Biochemist: The target is an ASCH domain-containing protein from Chloroflexota, possibly just one domain of it, and the binder is a 68-residue minibinder.

The target sequence is MNHLVILRQPYLDLILAGVKTVESRLSRRRHPAAGRCRPGDVLYLKQAGGDVRARATVVRVVEVNDIPPGGVAALAEEWGARVAGTGPDDPYWRAKRHARHALFIELANVEPVHIPAAALPRRLPWASAWIVGQPDADTVRRFAPEPPRSLV

The starting binder is MSRAERIRAAFAFFLRDLGAEPADVRAEVKREEPRKNPDGSRWTEVDARVLFRGLWNNVTVRAEEPPR

Folding the sequences together gives this model.
Amino acid sequence: MNHLVILRQPYLDLILAGVKTVESRLSRRRHPAAGRCRPGDVLYLKQAGGDVRARATVVRVVEVNDIPPGGVAALAEEWGARVAGTGPDDPYWRAKRHARHALFIELANVEPVHIPAAALPRRLPWASAWIVGQPDADTVRRFAPEPPRSLV
Amino acid sequence: MSRAERIRAAFAFFLRDLGAEPADVRAEVKREEPRKNPDGSRWTEVDARVLFRGLWNNVTVRAEEPPR
Repeated sequence: MNHLVILRQPYLDLILAGVKTVESRLSRRRHPAAGRCRPGDVLYLKQAGGDVRARATVVRVVEVNDIPPGGVAALAEEWGARVAGTGPDDPYWRAKRHARHALFIELANVEPVHIPAAALPRRLPWASAWIVGQPDADTVRRFAPEPPRSLV
Repeated sequence: MSRAERIRAAFAFFLRDLGAEPADVRAEVKREEPRKNPDGSRWTEVDARVLFRGLWNNVTVRAEEPPR
């Protein structure tokens, strides 16, 4: 299953650099992808306001529900280095301190790809910056990375 | 390697990367489902609950099957 996922900088570049190995979603309500994102699925990572610039394979999914007050700080200690790149003190964790649900998605096989935003369907039912079932197979084939070429 | 060992190995990354000692982590396997890649290779999808630092984590992991 493919997923189309919006990220802001610097997080997309951190994934491409191998520094950010876990994508996280913290929210007051259960995230729309919870139970729908599974190992072997592929995330297509779209820059907010831009194009799809990477894809990655899902290796593990961890969902934490009904997080008590102070529980986000514990998650930041556990996941911080892999999620935000700057560790548990990153402002990301303080901004999310009231979340009651967390979704952590471990990524592998990160590959740069380019799918122009114009090649995606014009009206996508985004929910919490996430679309399950996109891009479709035809779009993936049109914009697959070119195989390495032999030089002379 | 037994099925139980493969499942435990699939959680070992979780323990190493989250800094847990094995004695401090409690896991309850809830479901195991056989799966198949397009190339015919096999794996097991494992759903478990992992108790770590007072929180239950609902974990889904992939455990590769050995070749036949």

Where is the site?

Structural biologist: It covers the target strand from V59 to N65, the loop around R38 and P39, and a helical stretch carrying L75, E78, W79 and R82. Every structure and binding outcome here is computed, not measured.

Biochemist: Does W56Y leave binding intact?

Structural biologist: No, predicted binding is badly impaired. W56, in the binder's third strand, only grazes target E63 and V64, yet the tyrosine mutant cannot be placed reliably. Such light contact doesn't explain the loss.

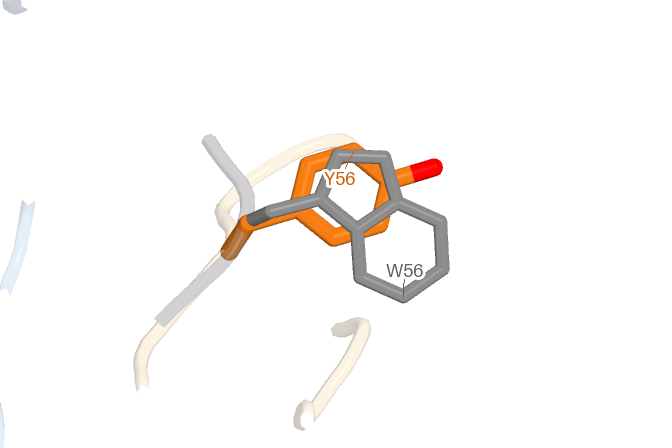
W56Y, with no target residue close enough to draw; close-ups show old side chains gray, new ones orange and target residues blue. Only one of the repeated predictions is pictured each time, with dashes for its possible hydrogen bonds; the text counts only contacts that most of the models share.

Biochemist: How does R31E fare against the incumbent, our best design so far?

Structural biologist: Far worse, in the prediction. R31, in the first strand, lies near target R38, so reversing its charge might seem to relieve repulsion. Instead no dependable complex emerges, for reasons the contacts don't reveal.

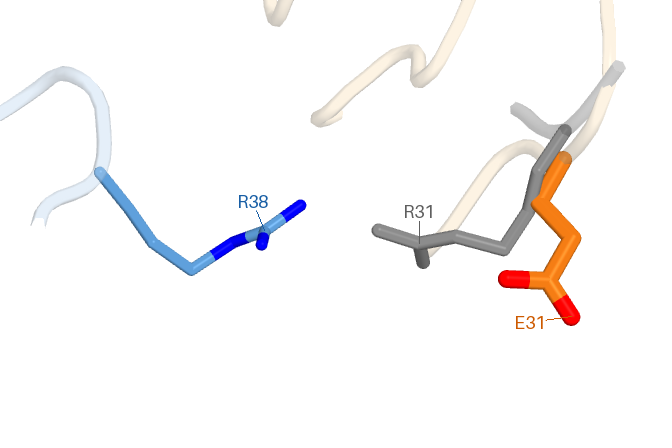
R31E with target R38.

Biochemist: Does L15P strengthen binding?

Structural biologist: Yes, predicted binding strengthens greatly, and this becomes the incumbent. Loop residue L15 has no steady target contact, and proline merely brushes target E78, but the pose shifts. Binder A9's backbone now hydrogen-bonds to target R60, binder N37 bonds to target P39's backbone, and binder W43 rests against target R38. That arginine loses both its unfavorable neighbor, binder R31, and its salt bridge with binder E45. Proline restricts the backbone, so it probably acts through loop shape.

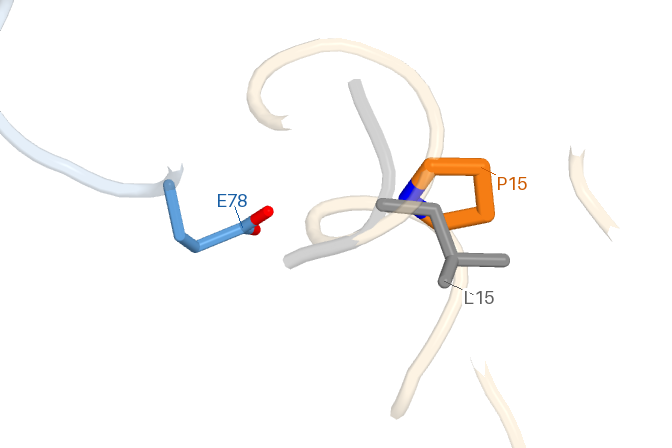
L15P with target E78.

Biochemist: Would ordering D17G on top of that give me a better binder?

Structural biologist: Yes, a better one is predicted, so we keep both edits. Loop residue D17 forms a salt bridge with target R82 but also sits near the like-charged E78. Glycine gives up both, while binder F13's backbone gains a hydrogen bond to R82. Removing the repulsion, or letting the loop bend differently, may outweigh the lost bridge.

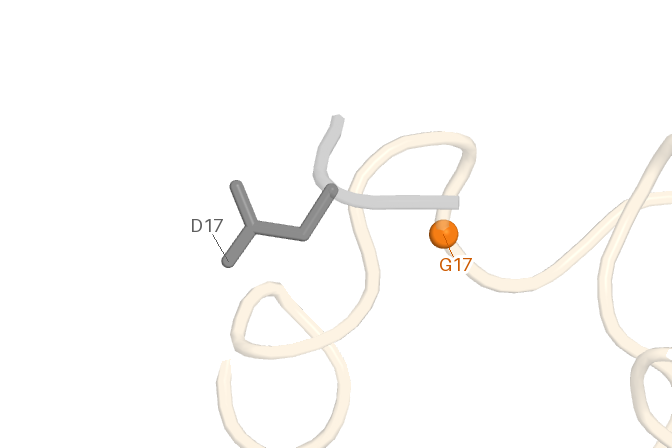
D17G, with no target residue close enough to draw.

Biochemist: Up, down or flat: how does V61T affect binding?

Structural biologist: Sharply down, by prediction. Binder V61, in the third strand, nestles against target R60 and V62, while the threonine mutant finds no convincing placement. The shapes are similar, which suggests that a hydroxyl is unwelcome in this packing.

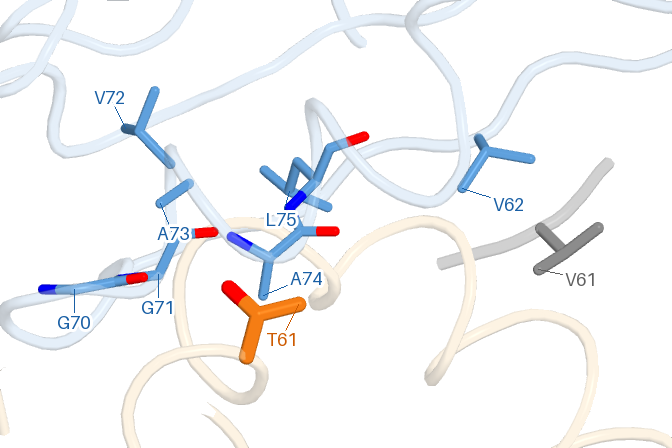
V61T with target V62 and G70 through L75.

Biochemist: Would A9E count as affinity-maturing?

Structural biologist: No, predicted affinity erodes heavily. The glutamate, in the binder's first helix, keeps alanine's backbone hydrogen bond to target R60 and adds packing and a salt bridge there. But binder A10 loses its bond to R60, and binder E64 its backbone pairing with target V59. The new bridge may come at the expense of the surrounding fit.

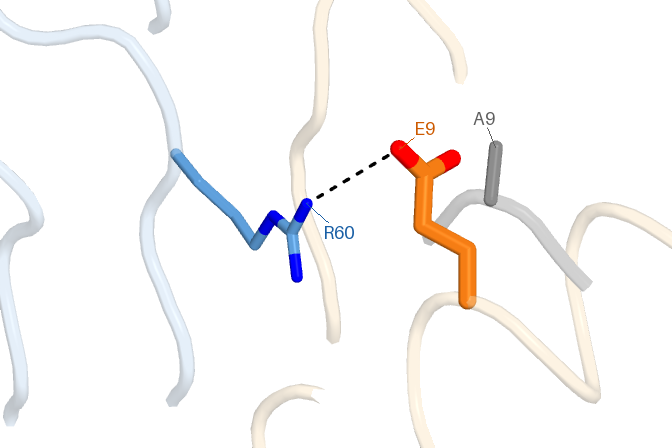
A9E with target R60.

Biochemist: Does binding survive F13Q?

Structural biologist: No, modelled binding suffers severely. From its binder loop, F13 lies against target R60, V62, W79, R82 and F104. Glutamine loses that packing and the bond to R82, leaving a backbone hydrogen bond to R60. A polar amide seems a poor substitute for a ring among those hydrophobic groups and arginine stems.

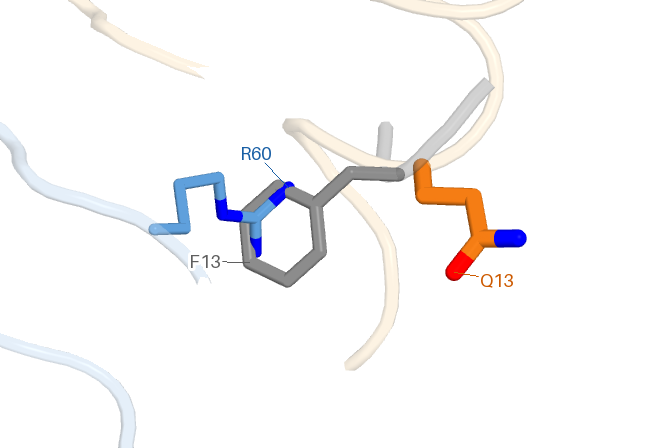
F13Q with target R60.

Biochemist: How does T60Y compare with the incumbent?

Structural biologist: It is predicted to fare much worse. Binder T60 pairs backbone to backbone with target E63, joining strand to strand. With tyrosine there is no trustworthy pose. A backbone bond doesn't itself require threonine, so the ring's bulk may be the obstacle.

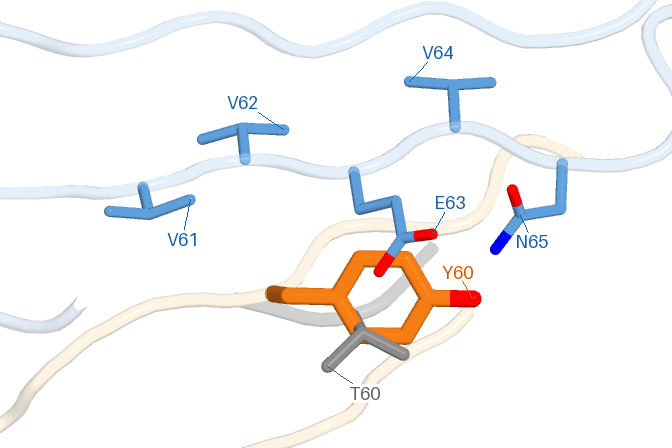
T60Y with target V61 through N65.

Biochemist: Does V59L tighten binding?

Structural biologist: No, computed binding gets much weaker. Binder V59, in the third strand, contacts target V64, whereas leucine meets target V62 in a shifted pose. Binder A10, F13 and N37 lose hydrogen bonds to the target, and binder R31 and R35 end up near the like-charged target R38. Leucine is hydrophobic too, so shape appears to matter.

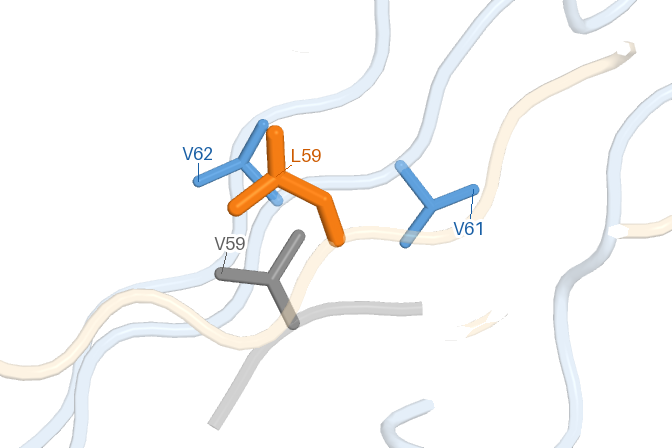
V59L with target V61 and V62.

Biochemist: Would V59T be a better binder to order?

Structural biologist: No, a far worse one is expected. The contact with target V64 gives way to a complex too uncertain to interpret. Threonine keeps valine's branching but adds polarity. Together with leucine, it suggests that this position needs both a compact shape and a nonpolar surface.

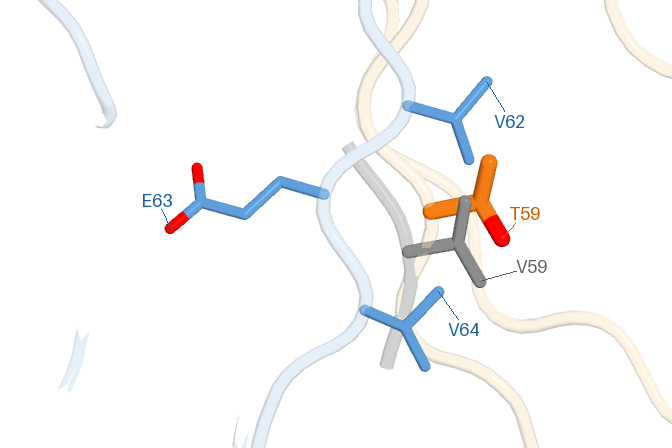
V59T with target V62, E63 and V64.

Biochemist: Is F13M up, down or flat?

Structural biologist: Down, in the model, though less than with glutamine. Methionine retains phenylalanine's contacts with target R60, W79 and R82 and reaches E106, but loses V62 and F104. A flexible hydrophobic chain seems to replace the ring only in part.

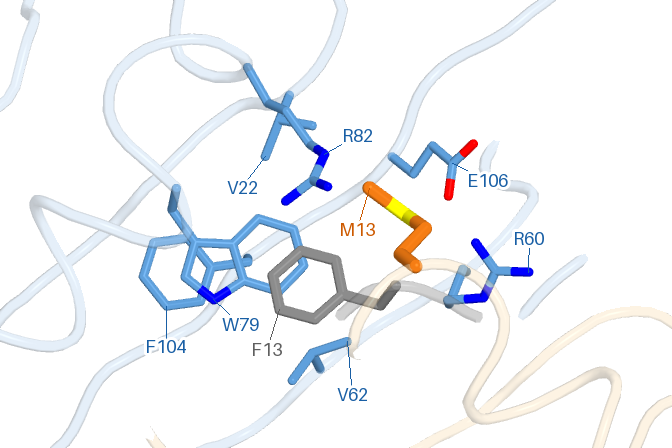
F13M with target V22, R60, V62, W79, R82, F104 and E106.

Biochemist: Does F13L mature affinity?

Structural biologist: No, predicted affinity erodes. Where phenylalanine packs extensively, leucine only skims target R60, R82 and E106. Considering glutamine and methionine as well, I infer that hydrophobicity helps here, but a broad aromatic face fits best.

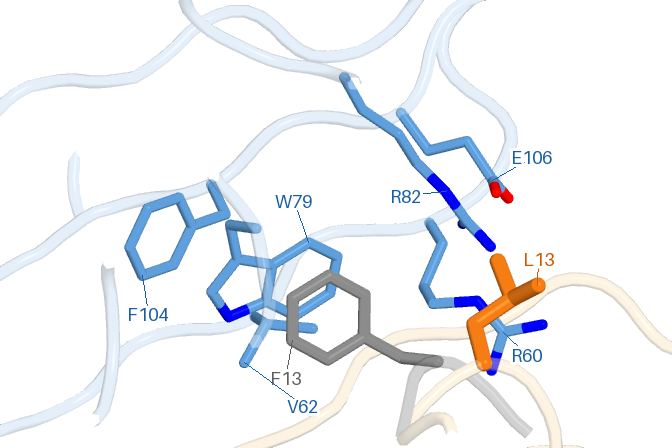
F13L with target R60, V62, W79, R82, F104 and E106.

Biochemist: Is binding preserved with E64R?

Structural biologist: Yes, predicted binding is essentially untouched, and the incumbent stays. At this third-strand position, arginine and glutamate both lean on target V59 and pair with its backbone. That bond is independent of side-chain charge, which probably explains the tolerance.

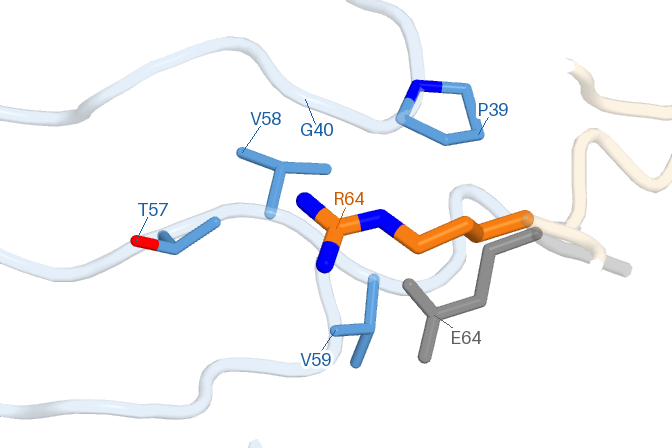
E64R with target P39, G40, T57, V58 and V59.

Biochemist: How does A12G fare?

Structural biologist: Worse, by prediction. Loop residue A12 just reaches target R60, and glycine just reaches target E78. More tellingly, binder F13 loses its contact with target V62 and its bond to R82, and binder V61 parts from target R60. Glycine may loosen the backbone that positions the ring.

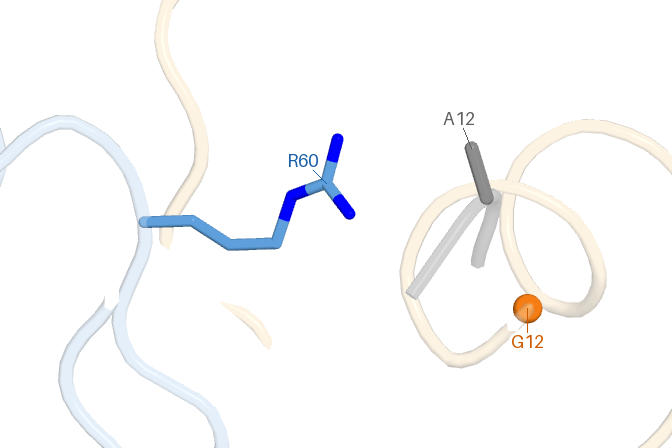
A12G with target R60.

Biochemist: Does E64M strengthen binding?

Structural biologist: No, modelled binding stays about the same, so we keep glutamate. Methionine preserves the packing and backbone pairing with target V59 and adds contact with target P39. Some contacts elsewhere go, including binder R53's salt bridge to target E78. As with arginine, the backbone seems to do the main work.

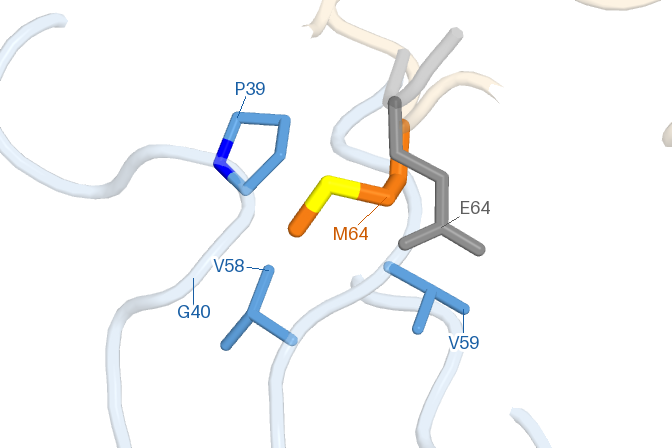
E64M with target P39, G40, V58 and V59.

Biochemist: Would I get a better binder by ordering A10Y?

Structural biologist: No, a worse one is predicted. A10, in the first helix, hydrogen-bonds through its backbone to target R60, while tyrosine makes only glancing contact. Binder E64 also loses its hold on target V59. As at position 9, a larger side chain may disturb the fit around R60.

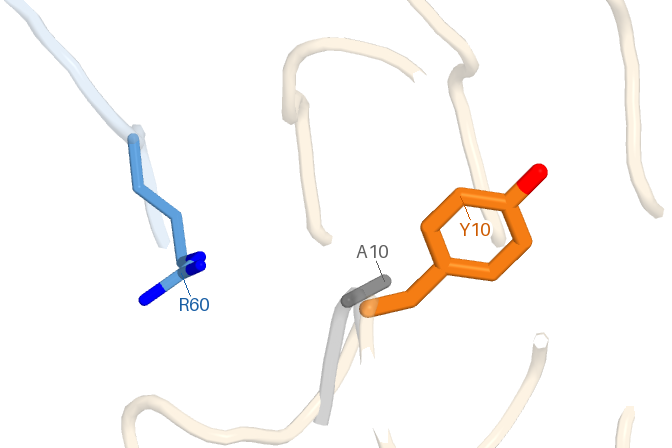
A10Y with target R60.

Biochemist: Up, down or flat for W43V?

Structural biologist: Steeply down, in the prediction. W43, in the binder's second strand, covers target R38 and P39, whereas valine reaches only P39. An indole can lie along both an arginine and a proline ring, and valine is probably too small to span them.

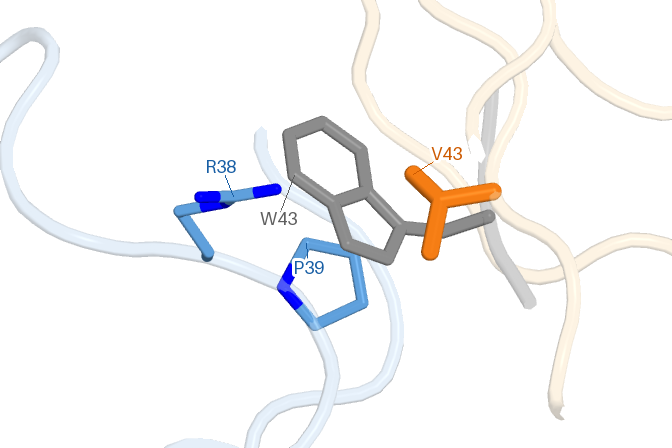
W43V with target R38 and P39.

Biochemist: Is F14L an affinity-maturing edit?

Structural biologist: Yes, predicted affinity improves, making this the incumbent. Loop residue F14 has no steady target contact, and leucine scarcely meets target E78. Binder R62 gains a salt bridge with target E63, while binder F13's packing against target R82 and binder R53's bridge to E78 go. The R62 bridge also appears in several weaker mutants, so the contacts don't account for the gain.

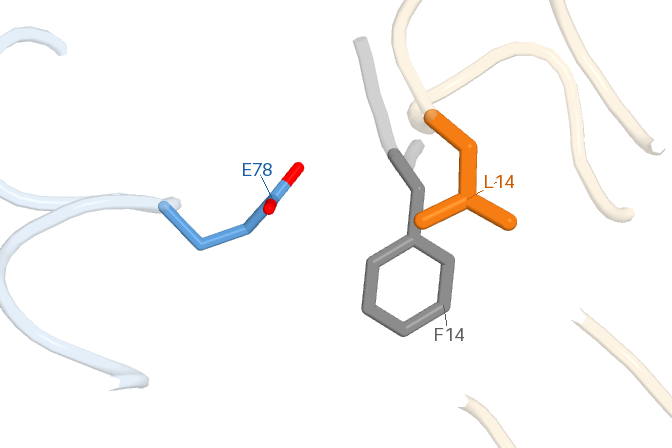
F14L with target E78.

Biochemist: Which design is best overall?

Structural biologist: F14L+L15P+D17G, which is predicted to bind far better than the start, with a confidently modelled interface.

Its sequence is MSRAERIRAAFAFLPRGLGAEPADVRAEVKREEPRKNPDGSRWTEVDARVLFRGLWNNVTVRAEEPPR

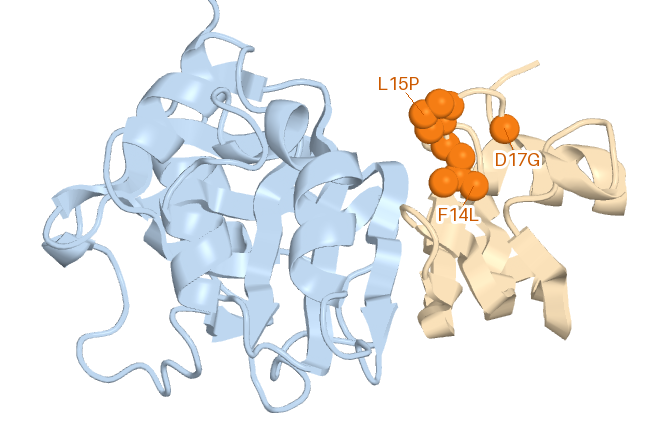
The whole final complex, with the target pale blue, the binder pale orange and side chains that differ from the start as orange spheres.

Biochemist: So what does this target want from a binder?

Structural biologist: The predictions favor a strand paired along the target's own, with binder N58, T60, R62 and E64 bonding backbone to backbone with target N65, E63, V61 and V59. Binder positions 59 and 61 do best with valine, and position 60 with threonine rather than tyrosine, while position 64 accepts either charge or methionine.

Around that strand, they favor aromatic side chains: binder F13 against target R60, V62 and W79, and binder W43 over target R38 and P39. Binder F52 also meets target L75, E78 and W79, though no mutant tests it. Alanine is preferred at binder positions 9 and 10, whose backbones engage target R60, and at 12. The retained L14, P15 and G17 make little direct contact and probably help by shaping the loop.

The predictions argue against polar substitutes for the strand valines, smaller replacements for F13 or W43, and bulk at positions 9 and 10. They also caution against judging an edit by charge pairing alone, since adding a salt bridge can accompany weaker modelled binding and losing one can accompany stronger.